User: The target is Cj0374, a nucleotide-binding protein from Campylobacter jejuni.

Target sequence: MASEHSFDISAALDKQELKNAFEQAKKELDSRYDLKGIKCEIDLSEKESIFKLSSSSEGKLDVLKDIVISKLIKRGINPKAIKELSRESGAMFRLNLKANDAIDSENAKKINKVIKDSKLKVNSSIRGEEIRVAAKQIDDLQAVMKLVKELDLELNISFKNLK

Starting nanobody: EVQLLESGGGEVQPGGSLRLSCAASGFTFSKLIMSWYRQAPGKQREWVSTILPSGVPVYAESVKGRFTISRDNAKNTLYLQMSSLRAEDTAVYYCAAIVLSLRLGDVNTYWGQGTLVTVKP

In silico complex, binder last:
Amino acid sequence: MASEHSFDISAALDKQELKNAFEQAKKELDSRYDLKGIKCEIDLSEKESIFKLSSSSEGKLDVLKDIVISKLIKRGINPKAIKELSRESGAMFRLNLKANDAIDSENAKKINKVIKDSKLKVNSSIRGEEIRVAAKQIDDLQAVMKLVKELDLELNISFKNLK
Amino acid sequence: EVQLLESGGGEVQPGGSLRLSCAASGFTFSKLIMSWYRQAPGKQREWVSTILPSGVPVYAESVKGRFTISRDNAKNTLYLQMSSLRAEDTAVYYCAAIVLSLRLGDVNTYWGQGTLVTVKP
Repeated sequence: MASEHSFDISAALDKQELKNAFEQAKKELDSRYDLKGIKCEIDLSEKESIFKLSSSSEGKLDVLKDIVISKLIKRGINPKAIKELSRESGAMFRLNLKANDAIDSENAKKINKVIKDSKLKVNSSIRGEEIRVAAKQIDDLQAVMKLVKELDLELNISFKNLK
Repeated sequence: EVQLLESGGGEVQPGGSLRLSCAASGFTFSKLIMSWYRQAPGKQREWVSTILPSGVPVYAESVKGRFTISRDNAKNTLYLQMSSLRAEDTAVYYCAAIVLSLRLGDVNTYWGQGTLVTVKP
């Protein structure tokens, strides 16, 4: 209670930045010479944070993915947070990309293990889709932040609510 | 193939000093959490000290002020400078490395074979 500090580890994504990346991706799609004459579409489900890519050409799905990924990078979003949910074949080829915006239970356990193994005098707890880290010393919290930044996570990690 | 090799153990008088080394190969050393553990006869393995990739050290209370952990990333080597040694410090000391990447779906700890430190009564 007294003299305790804390922060939250979050993978939440800024939905406006996802929308900005989507709009930039659509603008590039419309201007691409090498896609002329090929049915290609990029859509965003804002609620689900899913980019929905389609093309009449299977090989062009990866081009569409690269367009989306490049715009996410320009908006400061970690491209490793983007996960392929599905690829479908048919009259149109479809690729759904989920922007991971939560720390799932598997990743939370791994992050907690790394924090525990650091032996820093901190307590970490899983709080829904986030992890709260608390300590008596701010320096220990700052060491956890630096440690977590050095992880090669497939998430867009940020630190929030430092008290 | 990954390998951790400890060295520098030996016999010492109470109040004396030793420097342990752990040579690491097959790792991206600069990304590892590195630790020393020890195990006295008949006891469970005990954490001694950890050094983070950033160089931030952490110590067990029983060794704080007496032991100094350090790393040399250019030589892929972990060190433990032990001073003011006591009889209760007698143990086999183990180097441990924790791989920092979570991409593989695991967080693995790798162990050396140990080096014996004996503090004579």

Where is the site?

Advisor: It spans two helical stretches of the target, K110 to S118 and A143 to L151, plus loop residues K119 to K121. Hydrophobic V114, L120, L147 and L151 lie among charged neighbors. Numbering is sequential along each chain, without an antibody scheme. All structures and shifts in binding here come from computation, not measurement.

User: The first design changes L to I at position 52 in CDR2, with L to Y at 100 and L to S at 104 in CDR3. What happens?

Advisor: Originally, L52 touches target S118 and L120, L100 touches target V114 and L151, and L104 has no steady partner. Predicted affinity rises slightly, making this the template, the design that changes build on. I52 keeps only target S118, Y100 keeps both partners, and S104 grazes target K110. These contacts don't explain the gain.

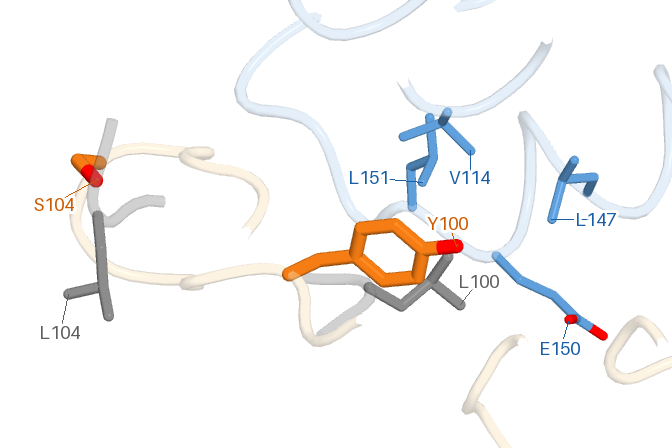
L to Y at 100 and L to S at 104 (old side chains gray, new orange), with target V114, L147 and L151 (blue). In every panel, a dashed line is a polar contact in that particular model; the text follows the consensus of the predictions, so the two can differ.

User: What about I to V at 52, Y to L at 100 and V to I at 107?

Advisor: I52 meets target S118, Y100 target V114 and L151, and CDR3's V107 target K113. The calculation disfavors the design, so the template stays. No reliable pose emerges to show which change is responsible.

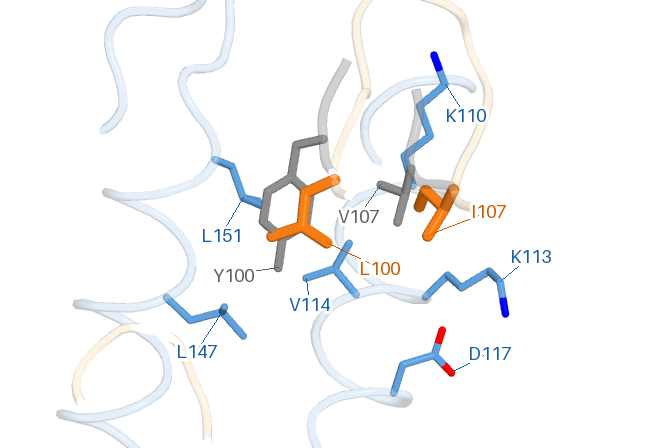
V to I at 107 and Y to L at 100, with target K113, V114 and L151.

User: And I to K at 33, I to N at 98 and R to N at 103?

Advisor: CDR1's I33 rests on target S118 and L147, CDR3's I98 on target D117, and R103 has no stable contact. Predicted affinity falls sharply, and the binder's placement becomes uncertain. Making both isoleucines polar probably removes important packing.

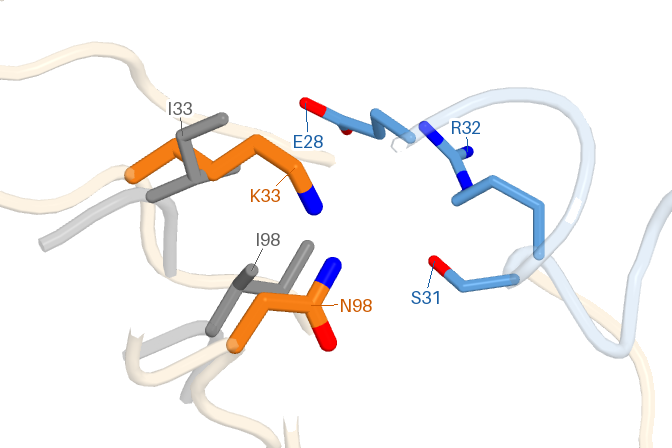
I to K at 33 and I to N at 98, template overlaid on the new pose, with target E28, S31 and R32.

User: How about I to L at 52, Y to L at 100 and D to E at 106?

Advisor: I52 contacts target S118, Y100 target V114 and L151, and CDR3's D106 brushes target K110. Predicted affinity holds about level, and the template stays. L52 regains target L120, L100 keeps both partners, and E106 has no steady one. Binder K31 and E61 form salt bridges to target E150 and K121, without evident net benefit.

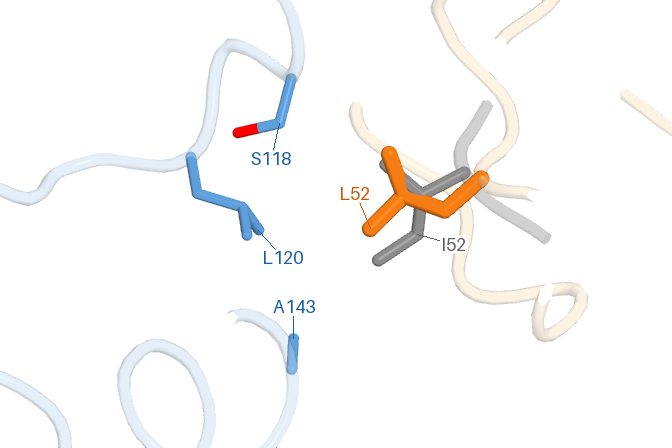
I to L at 52, with target S118, L120 and A143.

User: S to Y at 54, Y to M at 100 and G to W at 105?

Advisor: CDR2's S54 lies against target K146, Y100 against target V114 and L151, and CDR3's G105 skims target K110. This design is strongly disfavored by the calculation and has no dependable pose. Large rings replacing two small residues may crowd the interface.

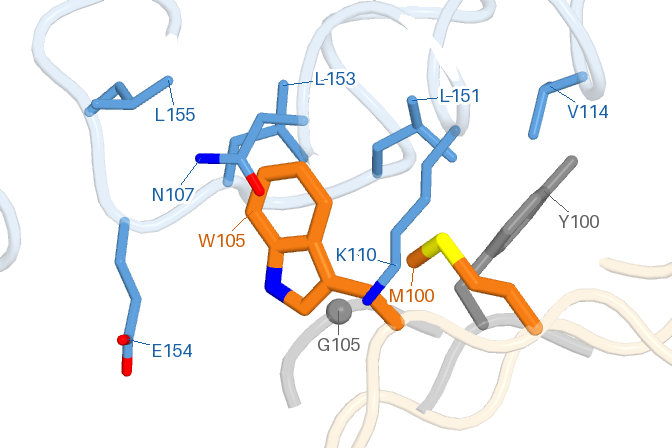
G to W at 105 and Y to M at 100, with target K110, V114 and L151.

User: V to Y at 58, Y to L at 100 and D to E at 106?

Advisor: CDR2's V58 sits on target K119 and L120, Y100 on target V114 and L151, and D106 grazes target K110. Predicted affinity falls steeply, leaving the pose unresolved. The other two changes are tolerated alongside L52, so suspicion rests on tyrosine's bulk against the target loop.

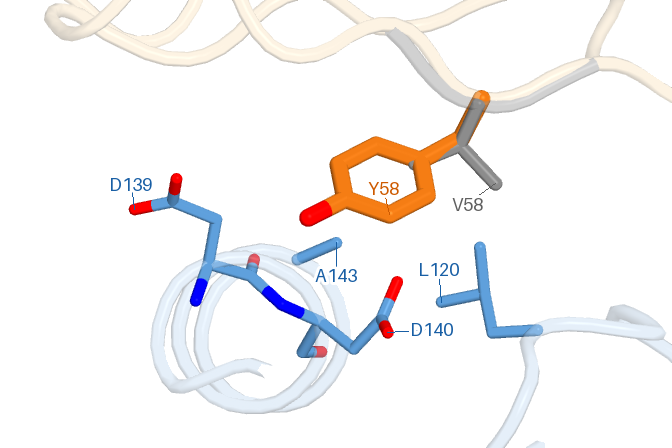
V to Y at 58, template overlaid on the new pose, with target L120, D140 and A143.

User: What of S to K at 30, P to L at 53 and V to N at 58?

Advisor: CDR1's S30 has no steady partner, CDR2's P53 brushes target L147 and E150, and V58 contacts target K119 and L120. Predicted affinity rises, and this becomes the template. In a shifted pose, K30 forms a salt bridge with target E150 and hydrogen-bonds to its backbone, while L53 leans on that same glutamate. N58 and Y100 hydrogen-bond to the target backbone at K119 and L151, respectively. Polar anchors on both sides of the site plausibly help, though no change earns the credit alone.

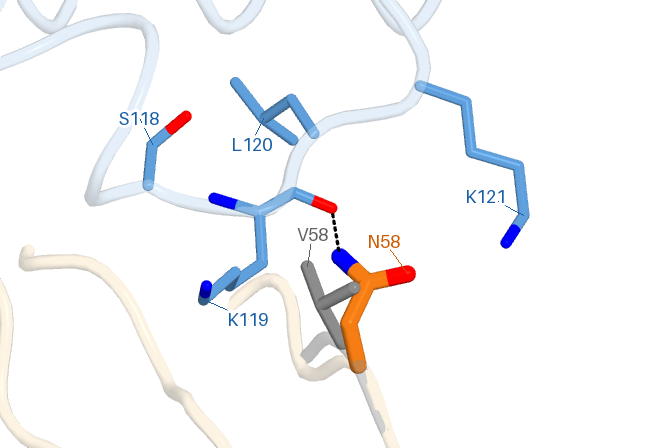
V to N at 58, with target S118, K119, L120 and K121.

User: I to F at position 33?

Advisor: I33 now nestles among target V114, D117, S118 and L147. The calculation heavily disfavors phenylalanine and yields no trustworthy pose. Hydrophobicity alone seems insufficient, as the ring probably fits poorly between the helices.

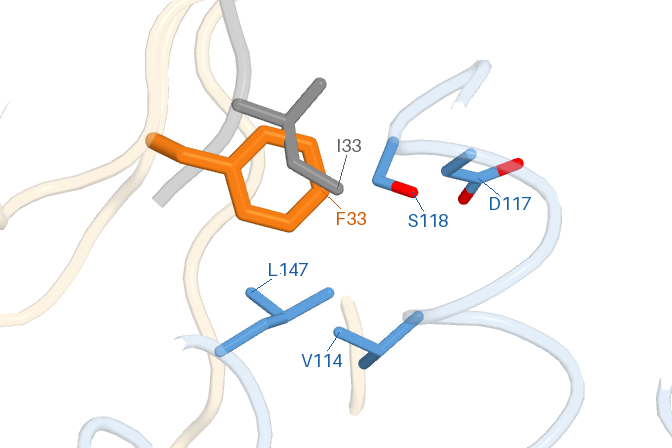
I to F at 33, with target V114, D117, S118 and L147.

User: T to S at position 50?

Advisor: CDR2's T50 touches target S118 and K119. Predicted affinity is essentially unchanged, so the template keeps threonine. S50 retains only target K119, while binder L32 picks up target V114 and L151. Threonine's methyl group appears dispensable.

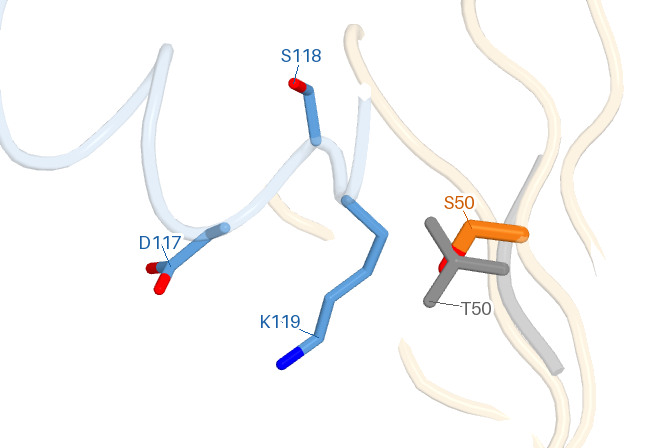
T to S at 50, with target D117, S118 and K119.

User: And T to Y at 50, I to W at 52 and Y to W at 100?

Advisor: T50 meets target S118 and K119, I52 target S118 and L120, and Y100 target L151 and D152. A large fall in predicted affinity follows, with no clear placement. The two CDR2 rings may be too big beside the target loop.

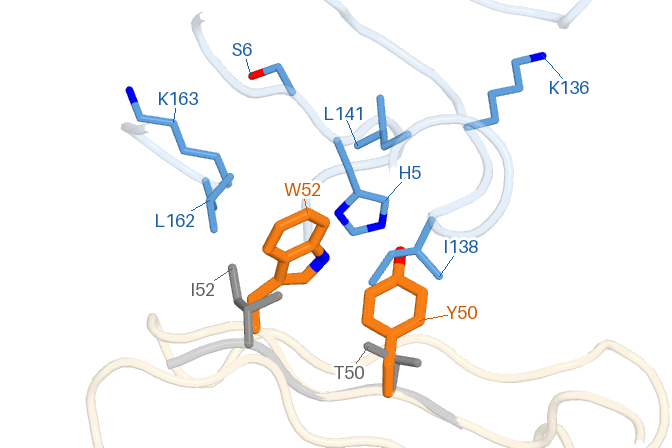
I to W at 52 and T to Y at 50, template overlaid on the new pose, with target K136, I138 and L141.

User: D to W at position 106?

Advisor: D106 only grazes target K110. Predicted affinity falls. W106 spreads over target K109, K110 and V114, but binder G105 loses its backbone hydrogen bond to target K110, and binder V107 and N58 lose some packing. The new contacts may not repay those losses.

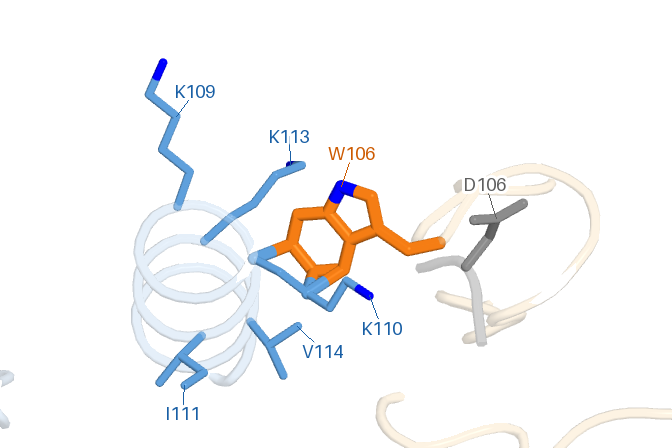
D to W at 106, with target K109, K110 and V114.

User: I to W at 33, T to E at 50 and G to Q at 105?

Advisor: I33 sits among target V114, D117, S118 and L147, T50 touches target S118 and K119, and G105 hydrogen-bonds to target K110. The calculation strongly disfavors this design, and its pose is uncertain. Given the phenylalanine result, crowding at 33 could be enough.

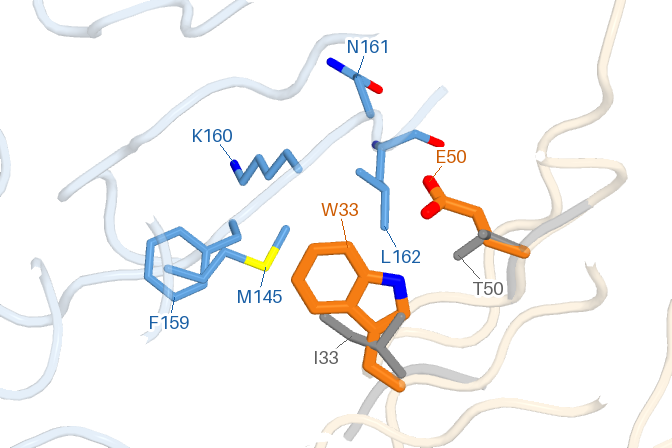
I to W at 33 and T to E at 50, template overlaid on the new pose, with target M145, F159 and K160.

User: Y to K at position 100?

Advisor: Y100 lies against target L151 and D152, hydrogen-bonding to the former's backbone. Predicted affinity barely moves, and the template stays. K100 touches both residues and bonds to both backbones, but approaches target K80. Repulsion, or hydrogen bonds lost elsewhere in CDR3, may cancel any gain.

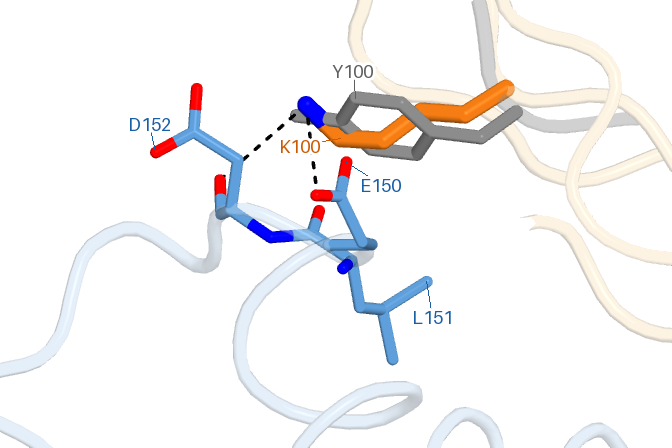
Y to K at 100, with target E150, L151 and D152.

User: I to S at 33, T to E at 50 and V to Q at 107?

Advisor: I33 bridges the target helices, T50 meets target S118 and K119, and V107 rests on target K110 and K113. Predicted affinity falls a long way, with no settled pose. Lost nonpolar packing is a likely cause, though the glutamate may contribute.

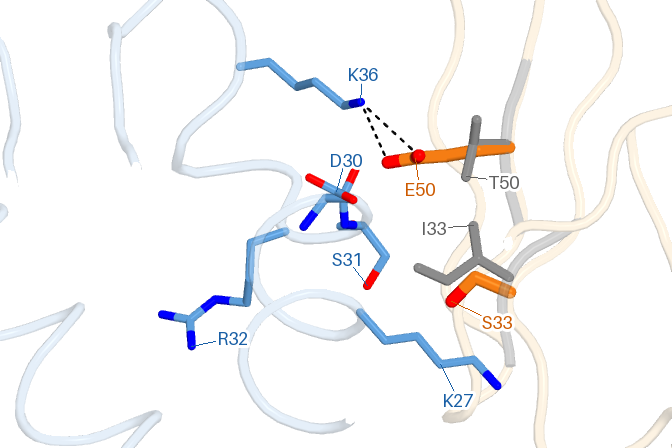
T to E at 50 and I to S at 33, template overlaid on the new pose, with target K27, S31 and R32.

User: Y to L at position 100?

Advisor: Y100 contacts target L151 and D152 and makes its backbone hydrogen bond. Leucine is favored by the calculation and enters the template. L100 simply rests on target L151. It may suit that nonpolar neighbor better in the shifted pose, but the contacts alone don't explain the gain.

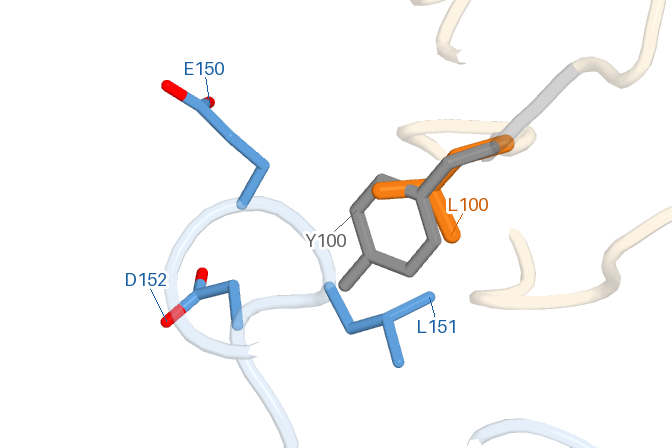
Y to L at 100, with target E150, L151 and D152.

User: N to Q at 58, I to R at 98 and L to S at 100?

Advisor: N58 bonds to the backbone of target K119, I98 touches target D117, and L100 target L151. Predicted affinity falls sharply, and no pose is convincing. Two hydrophobic side chains are gone, and the longer amide may miss the backbone.

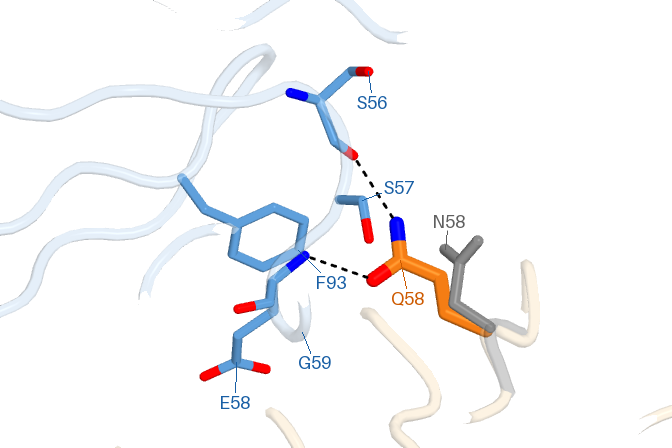
N to Q at 58, template overlaid on the new pose, with target S57, E58 and F93.

User: L to H at 53, N to E at 58 and L to Y at 100?

Advisor: L53 leans on target E150, N58 bonds to target K119, and L100 meets target L151. The calculation strongly disfavors the design and cannot place it reliably. Tyrosine at 100 is compatible with earlier templates, so the CDR2 changes probably cost more.

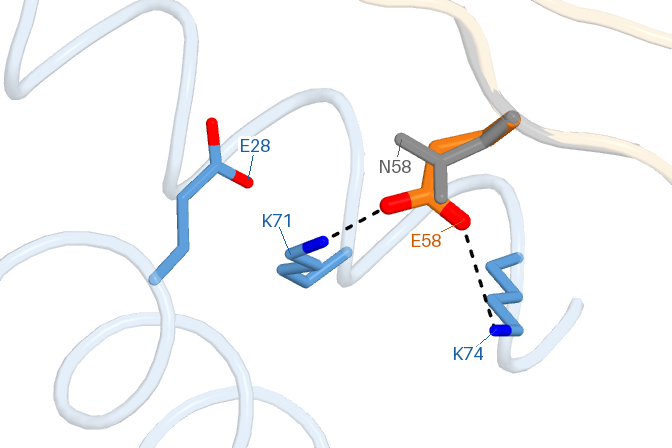
N to E at 58, template overlaid on the new pose, with target E28, K71 and K74.

User: Which design comes out best?

Advisor: The template with leucine restored at 100: EVQLLESGGGEVQPGGSLRLSCAASGFTFKKLIMSWYRQAPGKQREWVSTIILSGVPNYAESVKGRFTISRDNAKNTLYLQMSSLRAEDTAVYYCAAIVLSLRSGDVNTYWGQGTLVTVKP

It carries S to K at 30, L to I at 52, P to L at 53, V to N at 58 and L to S at 104. The calculation favors it greatly over the start, with moderate confidence in its interface.

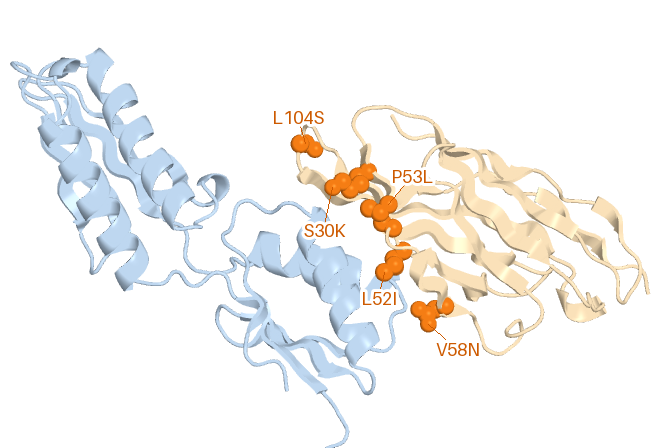
The whole final complex, target pale blue and binder pale orange, with side chains differing from the start as orange spheres.

User: What does this target want from a binder?

Advisor: The predictions favor an aliphatic center: I33 between the target helices, I52 on target L120, I98 against target D117 and L100 on target L151. Position 50 suits a small threonine or serine. Around these, they favor K30 and L53 at target E150 together with N58 at the target K119 backbone, while G105, V107 and T109 hold target K110 and K113.

They disfavor phenylalanine at 33 and tryptophan at 106. Combined changes also argue, less directly, against rings in CDR2 and polar replacements at 33 or 98. Fit appears to matter more than added contact.